# Substitutions in a nanobody against a peptidase M28 domain-containing protein

Target, from the Bacteroidota/Chlorobiota group: MEGNRKDEYVVFSAHYDHIGIRQPNTANADSIANGANDNASGTTAVIELAKYFKSKGKPERTLLFVAFTAEESGGYGSQYFSKQLEPDQIMAMFNIEMIGKPAVEGPNTAWITGFEKSSFGELLQKSAEGTIYEFYPDPYPNQNLFYRSDNATLARLGVPAHTISTTPIDVDPDYHQVSDEFETINVAHLTNTIRAISQAAVGIVSGQDTPTRVDASQLN

Starting nanobody, numbered sequentially: EVQLVESGGGLVQPGGSLRLSCAASGFTLSRHQMSWVRQAPGKGLEWIGRIYKRGFVLYNPSLKSLVTISRDNSKNTLYLQMNSLRAEDTATYYCARRVYYYFQTKEVGTYGAYWGQGTTVTVSS

All structures and outcomes here are computed predictions, not measurements.

## Tyr101→Leu/Phe103→Asn

Q: In the nanobody's CDR3, Tyr101 grazes target Glu122 and Phe103 rests against target Glu116. How does Tyr101→Leu/Phe103→Asn fare?

A: It scores below the starting design, which remains the incumbent. No reliable pose emerges, and either lost ring could be responsible.

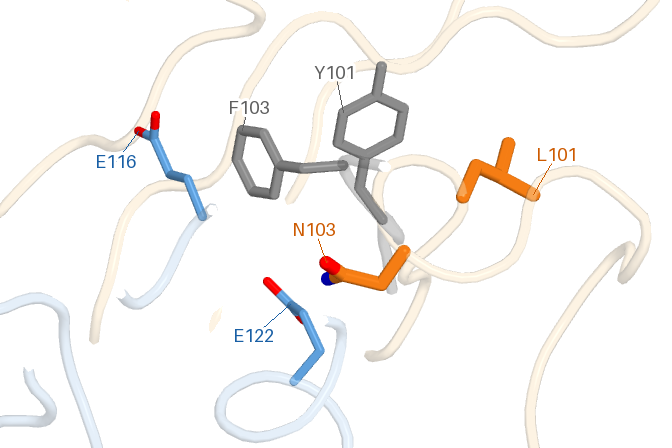
Tyr101→Leu/Phe103→Asn overlaid on the earlier pose, with old side chains gray, new ones orange, and target Glu116 and Glu122 blue. In every panel, a dashed line is a polar contact in that particular model; the discussion ignores those that don't recur across predictions.

## Tyr101→Lys

Q: What if Tyr101 alone, beside target Glu122, becomes lysine?

A: The variant scores below the incumbent and cannot be placed with confidence. A nearby acid is apparently not enough to make a positive charge useful.

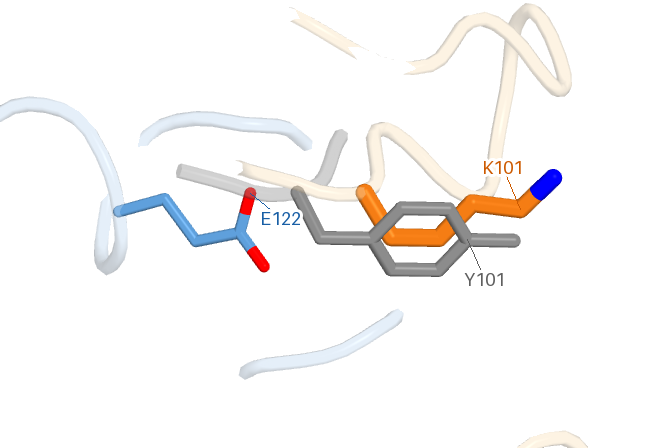
Tyr101→Lys beside target Glu122.

## Gln33→Lys

Q: Gln33 in CDR1 hydrogen-bonds to target Gln125 and Glu134. What does lysine do here?

A: It scores below the incumbent, leaving the pose uncertain. Lysine may fit poorly because it is longer and cannot both donate and accept hydrogen bonds as an amide does.

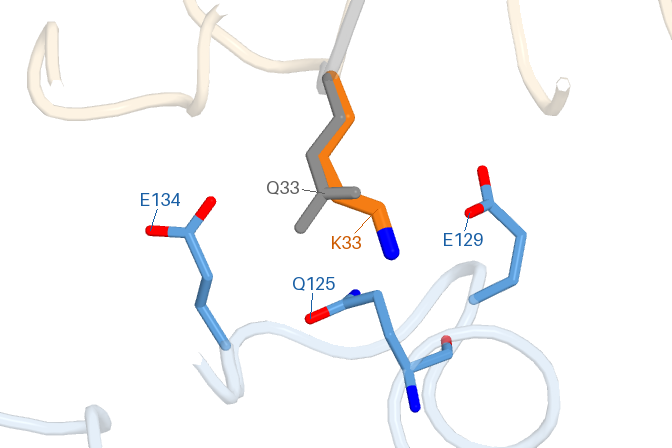
Gln33→Lys overlaid on the earlier pose, near target Gln125, Glu129 and Glu134.

## Tyr102→Arg/Phe103→His

Q: In CDR3, Tyr102 lies against target Ser119 and Glu122, and Phe103 against Glu116. What follows from Tyr102→Arg/Phe103→His?

A: The pair scores below the incumbent. There is no dependable pose, and the two effects cannot be separated.

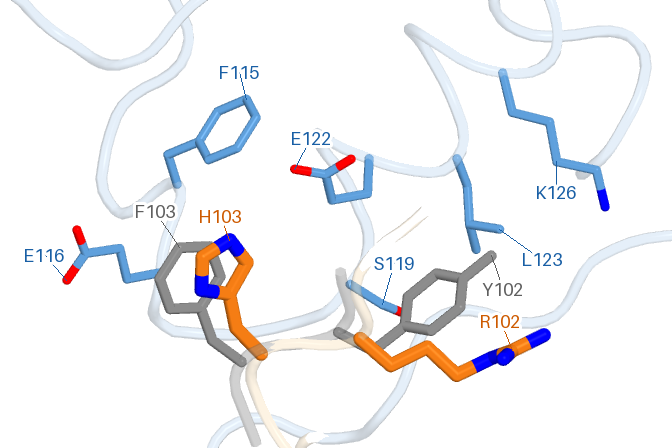
Tyr102→Arg/Phe103→His overlaid on the earlier pose, near target Glu116, Ser119 and Glu122.

## Tyr102→Asn

Q: Suppose only Tyr102, against the target's helical Ser119 and Glu122, becomes asparagine?

A: This variant scores far above the incumbent and replaces it. Asn102 merely brushes target Thr212, while nanobody Tyr111 gains contact with target Lys126. Removing the bulky ring may let CDR3 settle better against the helix.

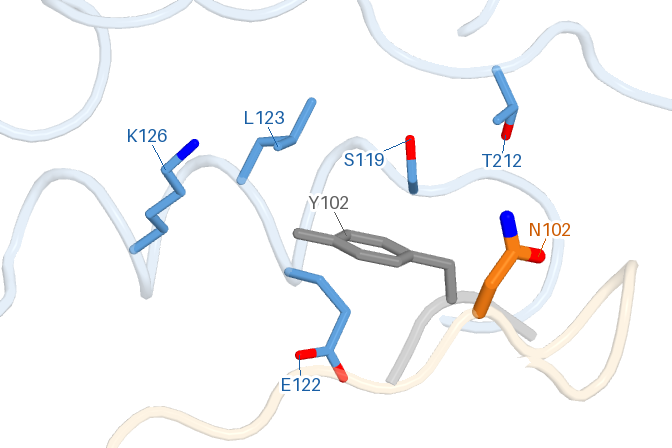
Tyr102→Asn among target Ser119, Glu122, Lys126 and Thr212.

## Arg54→Leu/Leu58→Phe

Q: In CDR2, Arg54 hydrogen-bonds to the target backbone at Glu105 and Pro107 and touches Thr109, while Leu58 meets target Phe115 and Pro137. How does Arg54→Leu/Leu58→Phe compare?

A: It scores far below the incumbent. Leu54 touches target Glu105 and Thr109 without hydrogen bonds, and Phe58 keeps only Pro137. Nanobody Tyr52 gains target Pro137, while Gln104 loses target Ser118. The missing backbone bonds, a poorly fitting ring, or both could be the cause.

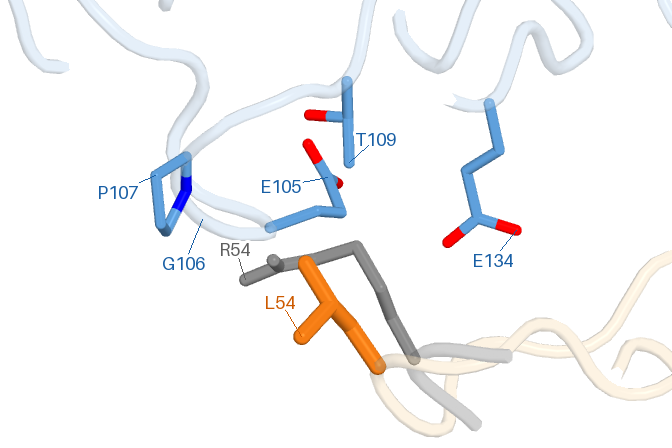
Arg54→Leu near target Glu105, Pro107 and Thr109.

## Arg50→Asn

Q: Arg50 in CDR2 forms a salt bridge with target Glu122. What happens with asparagine?

A: The variant scores far below the incumbent and has no trustworthy pose. Short, neutral asparagine cannot supply the bridge, which probably anchors the interface.

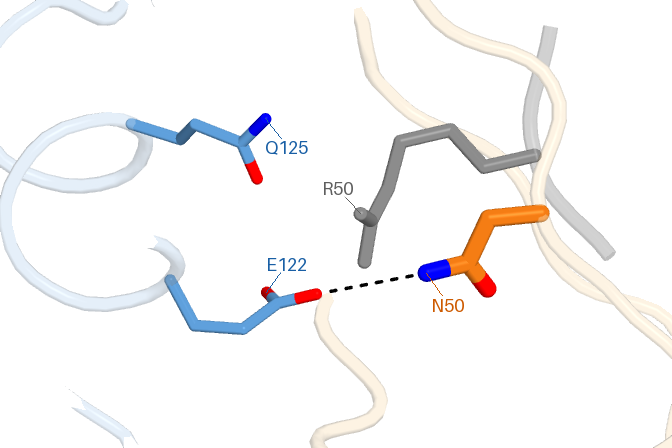
Arg50→Asn near target Glu122 and Gln125.

## Gln33→Ser/Gln104→Val

Q: Gln33 bonds to target Gln125 and Glu134. In CDR3, Gln104 hydrogen-bonds to target Thr212 and the backbone of Lys117 and Arg213, and lies against Lys117 and Ser118. What comes of Gln33→Ser/Gln104→Val?

A: Scoring above the incumbent, the pair is carried forward. Ser33 only skims target Gln125, Val104 sits against target Ser118 and Thr212, and the nanobody's Tyr101 gains a backbone hydrogen bond to target Glu122. Smaller side chains may allow a closer fit, though neither can be credited alone.

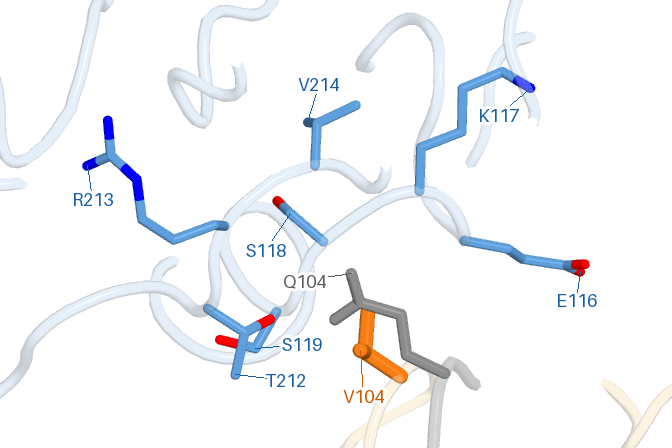
Gln104→Val near target Lys117, Ser118, Thr212 and Arg213.

## Tyr100→Asp/Phe103→His

Q: Tyr100 in CDR3 leans on target Lys126, and Phe103 now contacts target Phe115, Glu116 and Glu122. Where does Tyr100→Asp/Phe103→His land?

A: It scores far below the incumbent, with no settled pose. Any attraction between aspartate and Lys126 seems insufficient to offset making both positions more polar.

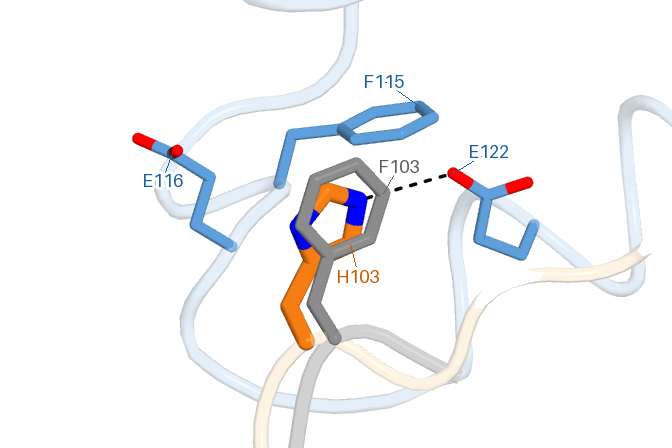
Phe103→His near target Phe115, Glu116 and Glu122.

## Tyr52→Val/Tyr100→Leu

Q: Tyr52 in CDR2 contacts target Gln125 and the strand from Glu134 to Tyr136, hydrogen-bonding to the Phe135 backbone. Tyr100 meets target Lys126. What about Tyr52→Val/Tyr100→Leu?

A: This pair scores far below the incumbent, and its placement is unreliable. Hydrophobicity alone may not replace tyrosine's flat ring and hydroxyl.

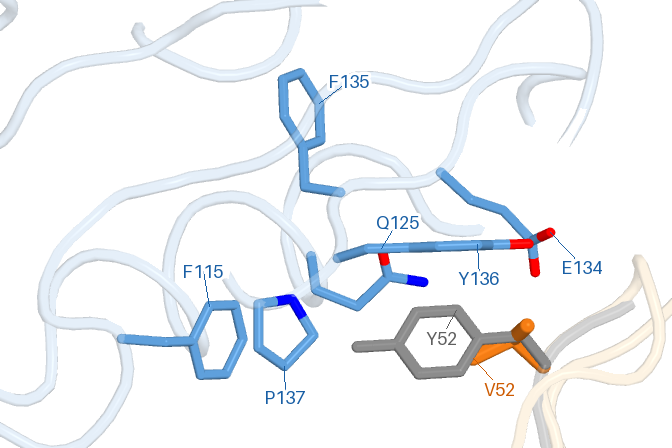
Tyr52→Val overlaid on the earlier pose, near target Gln125, Glu134, Phe135 and Tyr136.

## Tyr52→Phe/Lys53→Tyr

Q: Tyr52 bonds to target Phe135. Neighbouring Lys53 hydrogen-bonds to the target's Thr131 backbone and lies along Glu134, bonding to it through its own backbone. How does Tyr52→Phe/Lys53→Tyr do?

A: It scores far below the incumbent and yields no convincing pose. The ring at 52 survives, so the lost hydroxyl, the replaced lysine, or both probably matter.

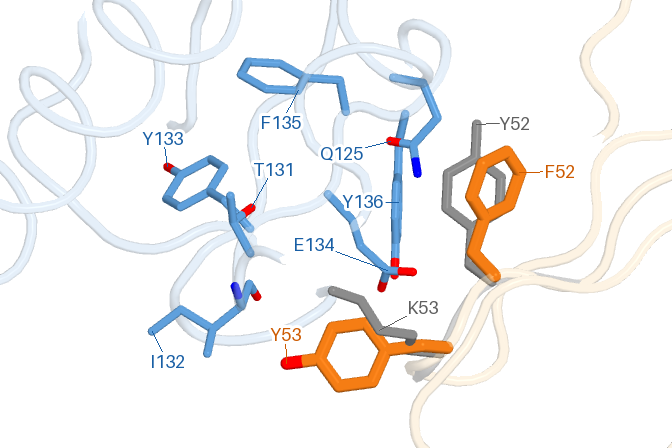
Tyr52→Phe/Lys53→Tyr overlaid on the earlier pose, near target Thr131, Glu134 and Phe135.

## Tyr52→Asn/Phe103→Asn

Q: Tyr52 covers the target strand around Phe135, and Phe103 the target loop at Phe115 and Glu116. What if both become asparagine?

A: The result scores far below the incumbent, its pose unresolved. Small amides presumably cannot cover the surface that the rings do.

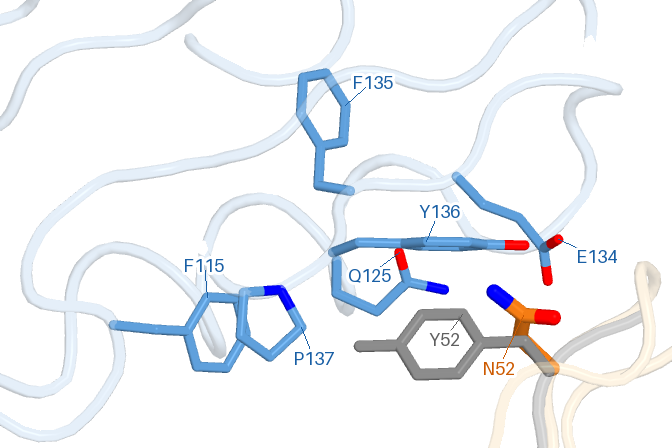
Tyr52→Asn overlaid on the earlier pose, near target Gln125, Phe135 and Tyr136.

## Arg98→Asn/Gly109→Asp

Q: Neither Arg98 nor Gly109 in CDR3 consistently touches the target in the incumbent. What does Arg98→Asn/Gly109→Asp change?

A: The variant scores above the incumbent and takes its place. Asn98 rests against target Glu129, and Asp109 forms a salt bridge with target Lys126. Better charge matching is a plausible reason, to which either substitution could contribute.

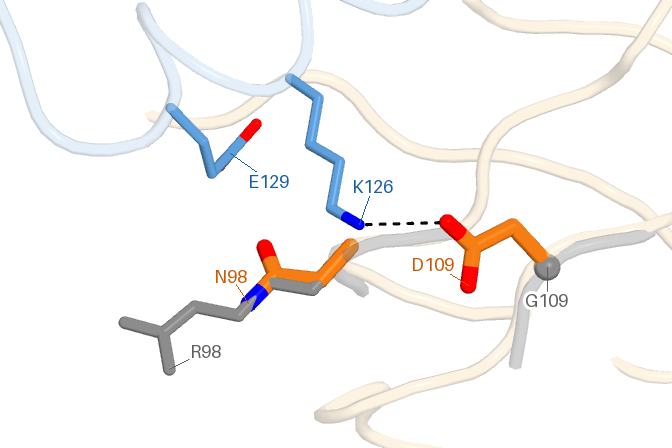
Arg98→Asn/Gly109→Asp with target Lys126 and Glu129.

## Ser33→Tyr

Q: Ser33 now hydrogen-bonds to target Glu129. How does tyrosine compare?

A: It scores below the incumbent. Tyr33 bonds to target Gln125 and touches Glu134 but gives up Glu129. Together with the lysine result, this suggests that large side chains suit this position poorly.

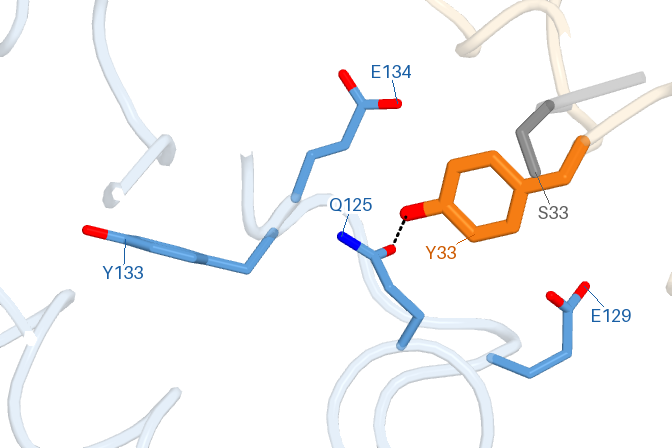
Ser33→Tyr near target Gln125, Glu129 and Glu134.

## Tyr52→Asn/Tyr100→Leu

Q: Tyr52 still bonds to the target's Phe135 backbone, while Tyr100 now lies against target Gln125 and Lys126 and hydrogen-bonds to Glu129. What results from Tyr52→Asn/Tyr100→Leu?

A: The pair scores far below the incumbent, without a credible pose. Lost ring packing and hydroxyl bonds are likely causes, though neither tyrosine is tested alone.

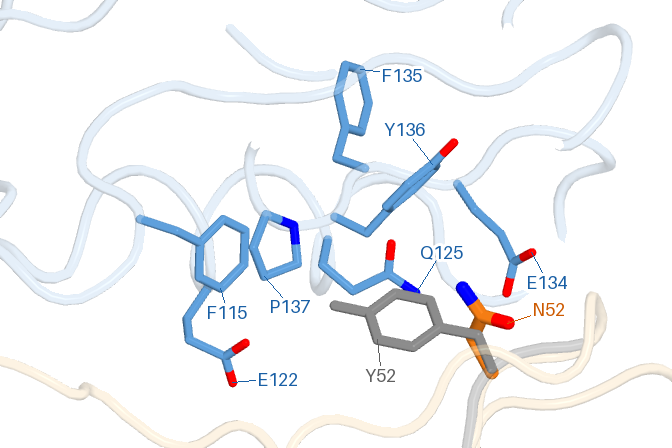
Tyr52→Asn overlaid on the earlier pose, near target Gln125, Glu134, Phe135 and Tyr136.

## Gln33→Ser/Arg98→Asn/Tyr102→Asn/Gln104→Val/Gly109→Asp

The best design carries these substitutions, scores far above the start, and has a confidently predicted interface.

Its sequence: EVQLVESGGGLVQPGGSLRLSCAASGFTLSRHSMSWVRQAPGKGLEWIGRIYKRGFVLYNPSLKSLVTISRDNSKNTLYLQMNSLRAEDTATYYCARNVYYNFVTKEVDTYGAYWGQGTTVTVSS

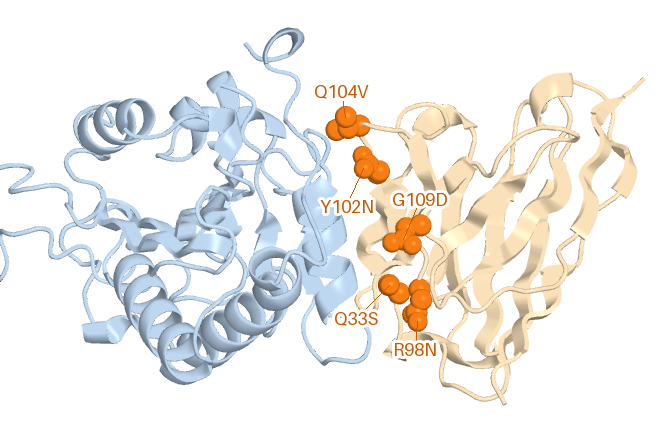
The final complex, with the target pale blue, the nanobody pale orange, and side chains that differ from the start as orange spheres.

## What this target wants

In CDR2, the predictions favor Arg50 paired with target Glu122. They also favor keeping Tyr52, Lys53 and Arg54 to hydrogen-bond to the target backbone, and hydrophobic Phe56 and Leu58 against target Pro137. In CDR3, they favor aromatic Tyr100 on the target helix and Phe103 by target Phe115. Apart from Arg50, this rests on paired substitutions, or for Phe56 on contacts alone.

Compact side chains score best elsewhere: most clearly asparagine at 102, and, within pairs, Ser33 with Val104, and neutral Asn98 with acidic Asp109 facing target Lys126. The predictions argue against lysine or tyrosine at 33, lysine at 101, a bulky residue at 102, and giving up Arg50 or the rings at 52, 100 and 103.